Side-chain substitutions in a minibinder against a VOC domain-containing protein

The target was a VOC domain-containing protein. Its binding site combined strand residues with neighbouring loops, offering hydrophobic side chains, exposed backbone and scattered charges. All structures and outcomes described here came from computation, and no affinity was measured.

Target sequence: MREVPVGSIHHLEIWVPFLERAREEWGWLLGELGYEPFQEWPTGCSWKLNGTYVVVEQTDAITGTSHRRTDPGVNHVAFHAGTRENVDRIRALGADAGWYEMFESKYPHAGGPDHYAAYLLNTDSYEVELVAE

Starting minibinder, 85 residues: MARLDPNSPDYERYLALRRRIFRYIEDRFNENPDISTKDQLYFYSLFTDLMDAARGIDEFDDETVDALYDEFTDFFDEELEELLQ

The two are predicted to dock like this:
Amino acid sequence: MREVPVGSIHHLEIWVPFLERAREEWGWLLGELGYEPFQEWPTGCSWKLNGTYVVVEQTDAITGTSHRRTDPGVNHVAFHAGTRENVDRIRALGADAGWYEMFESKYPHAGGPDHYAAYLLNTDSYEVELVAE
Amino acid sequence: MARLDPNSPDYERYLALRRRIFRYIEDRFNENPDISTKDQLYFYSLFTDLMDAARGIDEFDDETVDALYDEFTDFFDEELEELLQ
């Protein structure tokens, strides 16, 4: 089945100050979530899963040194991570890949008693939420 | 503000400092499990502000790392004590 629901996210574009490190961190995370390498060019790259792809790019237009999660804008991005066991697994491996766990003391219910998730922060201060089931 | 060169040994020291400070923060939250996620968010923003400021330091040697670690953890401890009182 190749149909993509109307209104689904087509792609997400993430600007980074240092492409090589961001490529490693995002490439690892997205790979663990089943994304595959998609495009590559001198200033960026992307990974795709089904009808959605994620772009990481170091552009000359960037004005900051890290993402500002508490400024008006994007606080974090949440991904479907599959089973609770898969969330547990990715969470345990994340620190060695540059993804440090936020709210560790509240795991797995930092988002509420009926929500099973881990919250990870990378070198550029992008926060990703991995949601089970 | 000047940025650290990602291809230099100074950048590796910067990343090591970032990891040490983040671990310190999480250890303190684990010791105080009743701190709300809202209050934890404040401390994560302080962390981000510190690490952004640290990127502007020209010579990121071991003495700089130790000084920044001590300065941050002292500041963090003061803020945490005030929250817990």

The binder initially engaged the target mainly through two helices. Helix 1 ran from target F18 and R21, past T123, to the target segment from Y100 to S105. The following binder loop met target K106, and helix 2 ran back from target F103 toward R68, T65 and D124. Each mutant was made from the best design so far, called the parent, and compared with it. Substitutions always refer to the binder.

Judged against the parent, the E26Q mutant's predicted hold on the target was neither firmer nor looser. In helix 1, E26 had hydrogen-bonded to the backbone of target E104 while lying near that residue's negative charge. Glutamine kept the bond and removed the repulsion, but binder R18 and T37 each lost a contact, perhaps offsetting any benefit. The parent was kept.

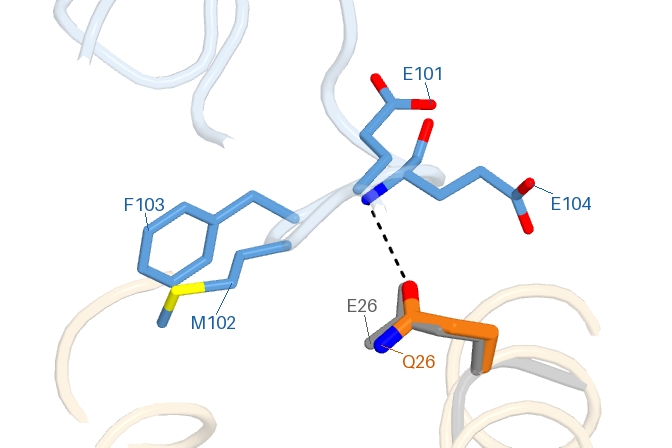
E26Q beside target E101 to E104, with the old side chain gray, the new one orange and target residues blue. In every panel, a dashed line is a polar contact in that particular model; a bond that most other predictions lack is treated as absent in the text.

E12W/Y44F/D49E was predicted to weaken binding. Tryptophan gave up the salt bridge to target R21, and phenylalanine kept its packing on target M102 and F103 but lacked the hydroxyl to bond to the F103 backbone. Binder E49 lost the salt bridge to target R68 despite retaining its charge, which suggests that reach mattered there. No single loss could be blamed, and the mutant was dropped.

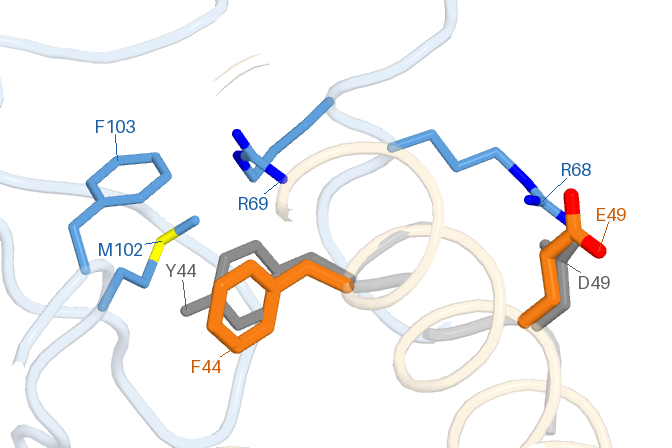
Y44F and D49E with target R68, R69, M102 and F103.

With E26L/Y44T/R55E, the computed affinity fell sharply. Leucine could not hydrogen-bond to target E104, and the small threonine left target F103, though it found a bond to R69. Reversing the charge at position 55 in helix 2 removed the salt bridge to target D124 and the contacts with T65. Damage at several separate places probably explained the size of the fall.

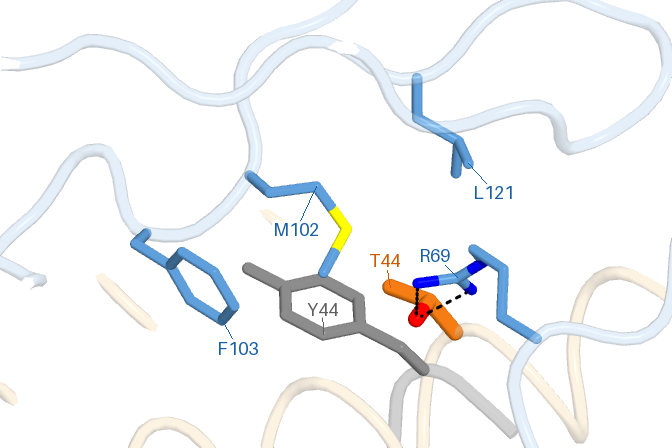
Y44T among target R69, M102, F103 and L121.

Compared with the parent, R3L/R18K/I35M had a looser modelled hold. In helix 1, lysine kept the hydrogen bond to target S125, but replaced arginine's bond to the N122 backbone and packing on T123 with a bond to the T123 backbone. In the binder's loops, position 3 stayed peripheral and position 35 kept its backbone bond to target K106. These modest shifts did not clearly explain the result.

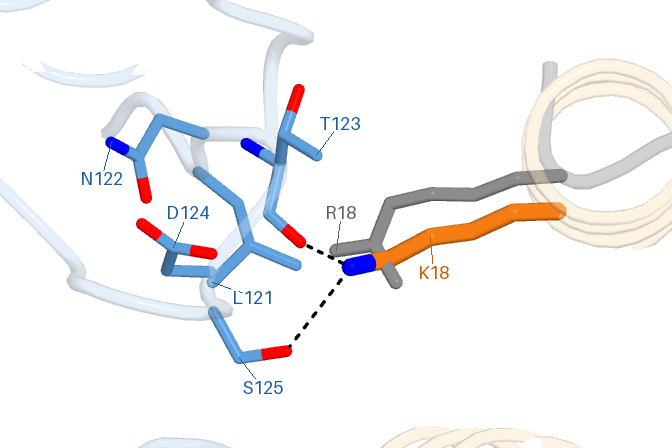
R18K beside target L121 to S125.

F29Q/S45D/R55I left predicted binding essentially unchanged and was not adopted. Isoleucine still lay against target T65 but lost the bond to its backbone and the salt bridge to target D124. Meanwhile binder D45 gained a hydrogen bond to target T70, and helix 2 added packing against target L121 and R68, possibly in compensation. Position 29 only grazed target S105 either way.

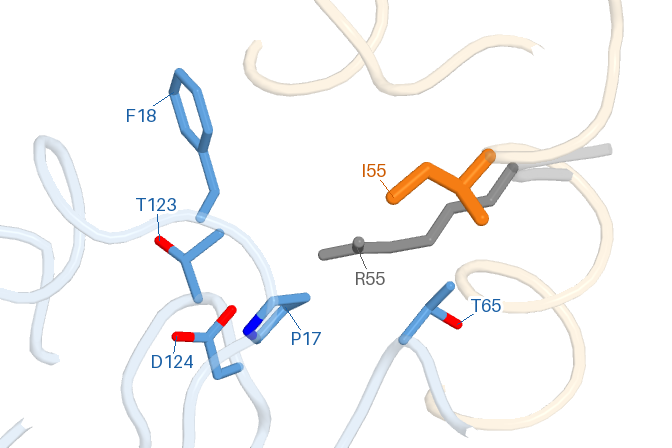
R55I with target F18, T65, T123 and D124.

With F22H, the predicted affinity for the target rose. In helix 1, phenylalanine had rested on target Y100, E101 and M102. Histidine packed against Y100 and L121 and hydrogen-bonded to the E101 backbone, so a ring with polar nitrogens may suit a strand offering both nonpolar surface and backbone partners. Binder P6 and E26 also gained hydrogen bonds, while Y44 let go of target F103. This mutant became the parent.

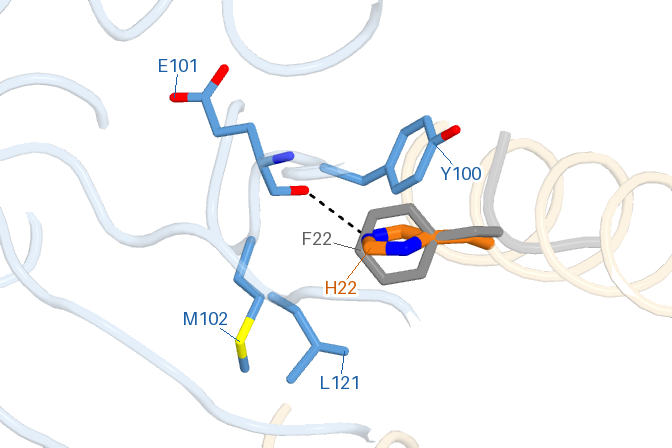
F22H among target Y100, E101, M102 and L121.

Against the new parent, the expected hold of L4H/P6S/P33A was no firmer and no looser. All three positions lay in loops. S6 and A33 preserved hydrogen bonds to target R21 and K106, respectively, presumably because these used the binder's backbone. S6 also stayed against target F18, which position 4 still only brushed. The substitutions were set aside.

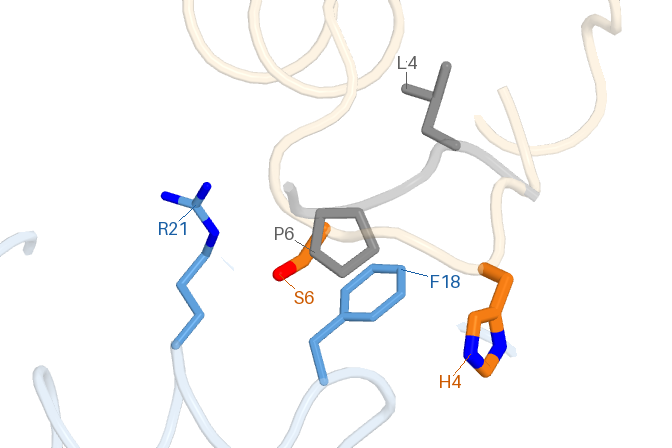
P6S and L4H near target F18 and R21.

S45G/D49K/R55Y weakened modelled binding. On helix 2, lysine put a positive charge where aspartate had paired with target R68, and that contact vanished. Tyrosine lay against target F18 and T65 but could not replace the salt bridge to D124, and glycine gave up packing on target T70. Losing both charge pairs was a plausible cause, though neither was tested alone.

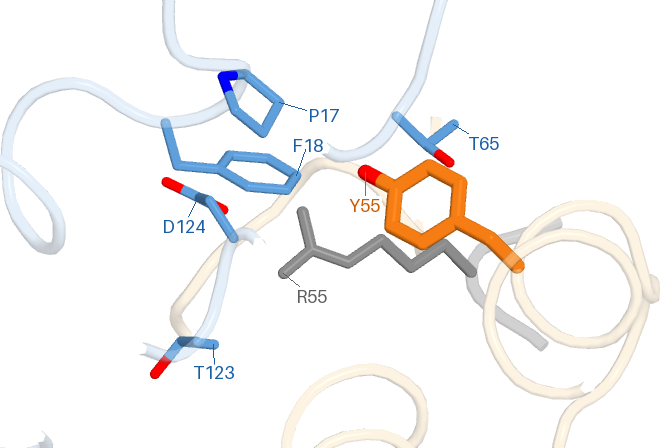
R55Y with target F18, T65, T123 and D124.

With Y11P/R19N/F47P, the predicted affinity dropped steeply. The prolines removed the aromatic packing of binder Y11 on target F18 and R21, and of binder F47 on target L121. Proline also lacks the amide hydrogen that helices rely on, so both helices may have been strained. N19 added a hydrogen bond to target Y100, evidently too little to compensate.

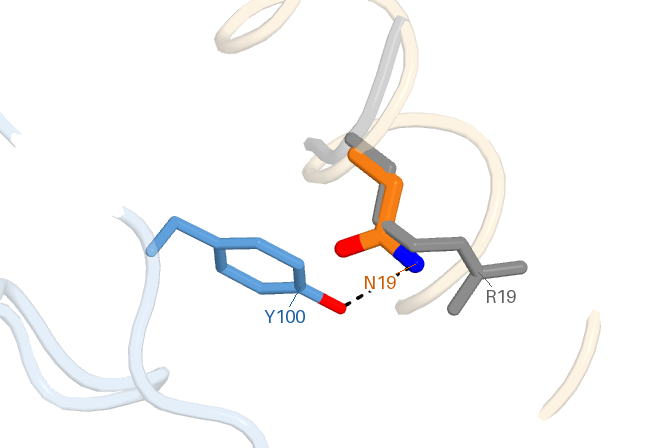
R19N beside target Y100.

The computed hold of P33M/S45R/T48M was about as firm as that of the parent, which was retained. In helix 2, M48 reached target L121 as binder F47 lost it, apparently trading one hydrophobic contact for another. Arginine at 45 made less contact with target T70 than serine had, and the backbone bond from position 33 to target K106 survived again.

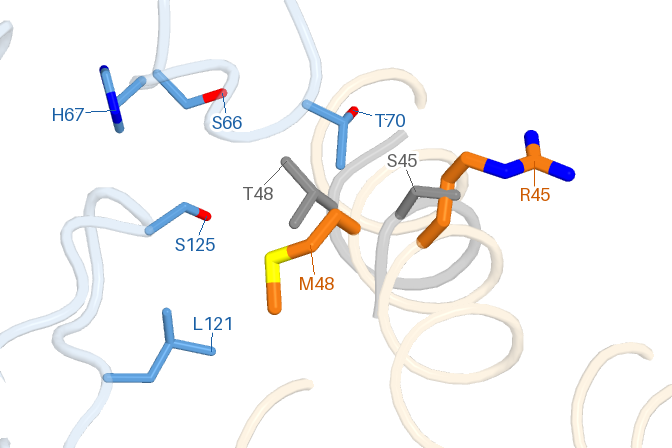
T48M and S45R with target H67, T70, L121 and S125.

G56F was predicted to weaken binding to the target. This helix 2 glycine had made no lasting target contact, whereas phenylalanine settled against target T65. However, neighbouring R55 lost its bond to the target T123 backbone, and binder P6 and F47 lost contacts with target R21 and L121. The added bulk may have shifted the binder, costing more than the new contact supplied.

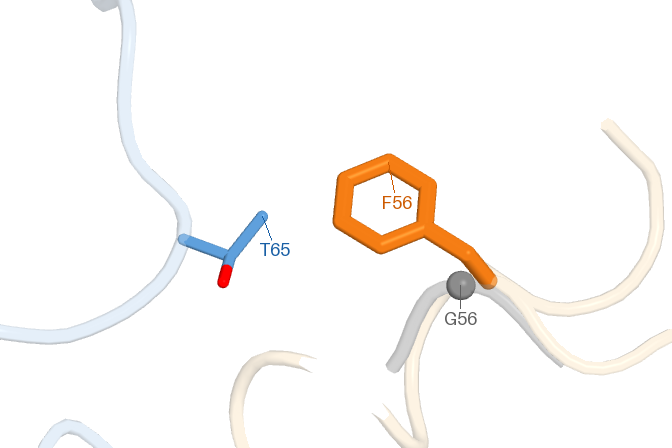
G56F beside target T65.

With R18H/H22F/R55K, the modelled affinity stayed about where it was. Binder H18 packed against target Y100 and T123 without arginine's hydrogen bonds, and restoring F22 removed the bond to target E101. K55 preserved the salt bridge to target D124 and added a hydrogen bond to S66. Gains and losses may have cancelled, and the parent kept H22.

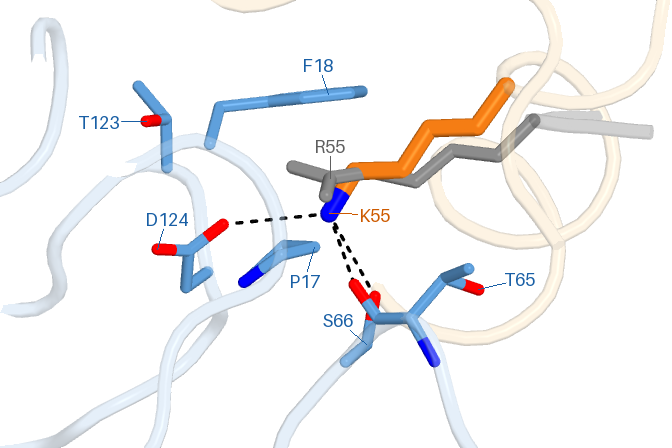
R55K with target F18, T65, S66 and D124.

Tried again on the H22 parent, E26Q gave a predicted hold that was neither tighter nor looser. Glutamine bonded to the backbone of target E101 and E104, where glutamate had used F103 and E104, and binder Y44 regained target F103. Removing the like-charge pairing had now made little difference in two backgrounds, suggesting that it cost little. E26 stayed.

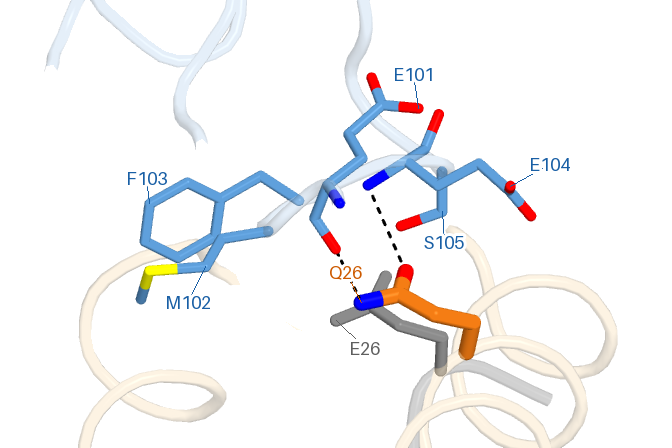
E26Q alongside target E101 to S105.

F29A/I35V/Y44R greatly weakened computed binding. Positions 29 and 35 met the target as before, while arginine at 44 kept target M102 but lost L121. Binder H22 also lost L121, and D52 its bond to target S66. A positive charge probably suited this hydrophobic patch poorly, although the two smaller side chains could also have loosened the binder's own fold.

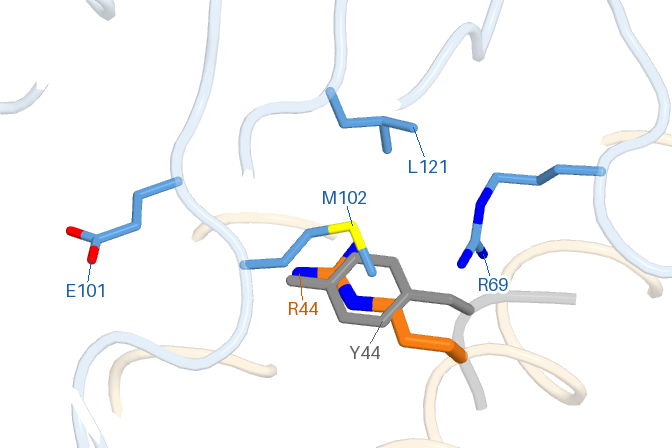
Y44R among target R69, E101, M102 and L121.

With R18F, the expected affinity hardly moved, and the parent was kept. Arginine's hydrogen bonds to target N122 and S125 gave way to ring packing against target Y100, L121 and T123, while binder T48 took over bonding to S125. This helix 1 position seemed to border both polar and nonpolar surface, and to be able to use either.

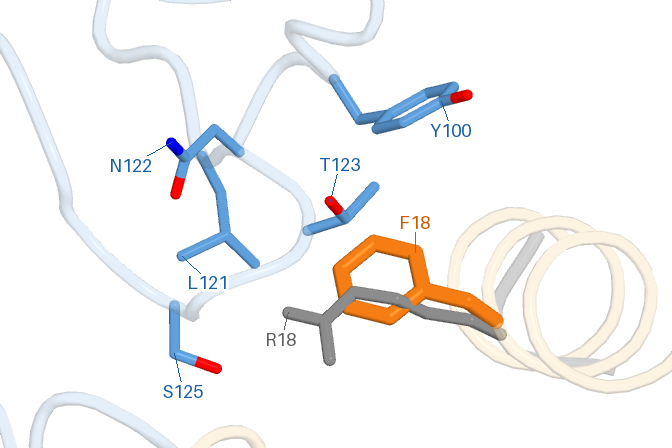
R18F with target Y100, L121, N122, T123 and S125.

Judged against the parent, R3M/L41E/R55K had a firmer predicted hold. In helix 2, E41 exchanged leucine's packing on target F103 for a salt bridge to target R69, despite the nearby negative charge of target E127. M3 added target F18 to its contact with T65, and K55 kept target D124 while trading a bond to T123 for one to S66. The new salt bridge was an attractive explanation, but no mutant isolated it. All three substitutions were carried forward.

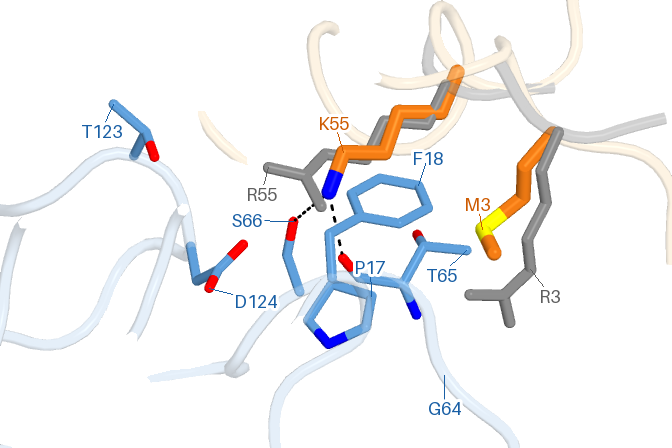
R55K and R3M with target F18, T65, S66 and D124.

T37I left modelled binding about the same and was not retained. At the start of helix 2, isoleucine rested against target F103 and K106 just as threonine had. Both side chains are beta-branched, so shape probably counted for more here than the hydroxyl.

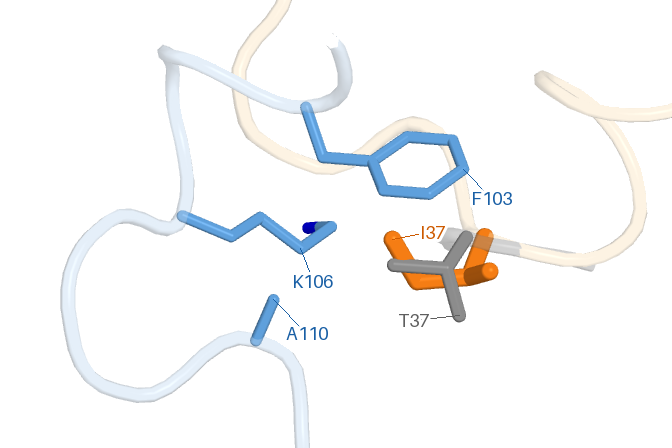
T37I near target F103, K106 and A110.

With S45G, the predicted affinity remained roughly where it was. Removing this helix 2 side chain left only a glancing contact with target T70, implying that serine's packing there contributed little. The parent was unchanged.

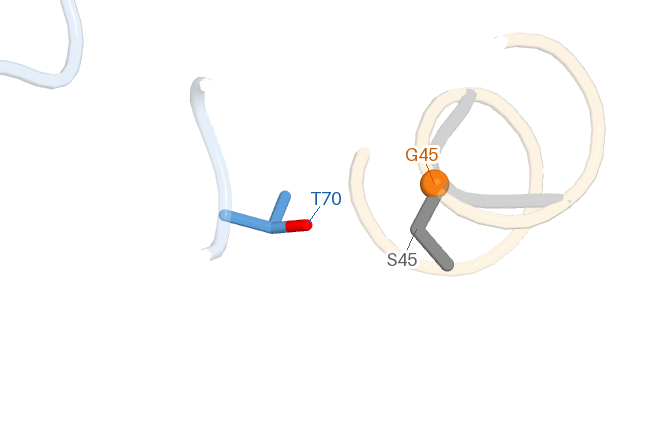
S45G beside target T70.

The best design overall carried R3M/F22H/L41E/R55K. It was predicted to bind far better than the starting design, and its interface was modelled with confidence.

Final sequence: MAMLDPNSPDYERYLALRRRIHRYIEDRFNENPDISTKDQEYFYSLFTDLMDAAKGIDEFDDETVDALYDEFTDFFDEELEELLQ

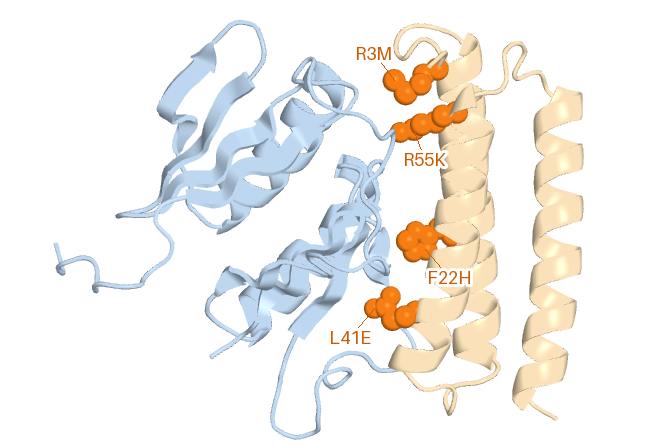
The final complex, with the target pale blue, the binder pale orange and side chains that differ from the start as orange spheres.

Along the target segment from Y100 to K106, the predictions favored a mix of packing and hydrogen bonds. Histidine at binder position 22 was the only substitution to help on its own, supported by glutamate or glutamine at 26. Tyrosine at 44 appeared worth keeping against target M102 and L121, since every mutant replacing it fared worse, although each carried other substitutions. Position 18 accepted arginine or an aromatic ring, and positions 33, 37 and 45 tolerated change.

Along helix 2, the predictions favored complementary charges: glutamate at 41 for target R69, aspartates at 49 and 52 for target R68, and lysine at 55 for target D124, with methionine at loop position 3 against target F18 and T65. The evidence for these came from combined substitutions or retained contacts, and isoleucine at 55 was tolerated in one combination. The predictions argued against a bulky ring at 56 and, less directly, against prolines within the helices, a small or charged residue at 44, a longer side chain at 49, and reversed charges at 49 or 55.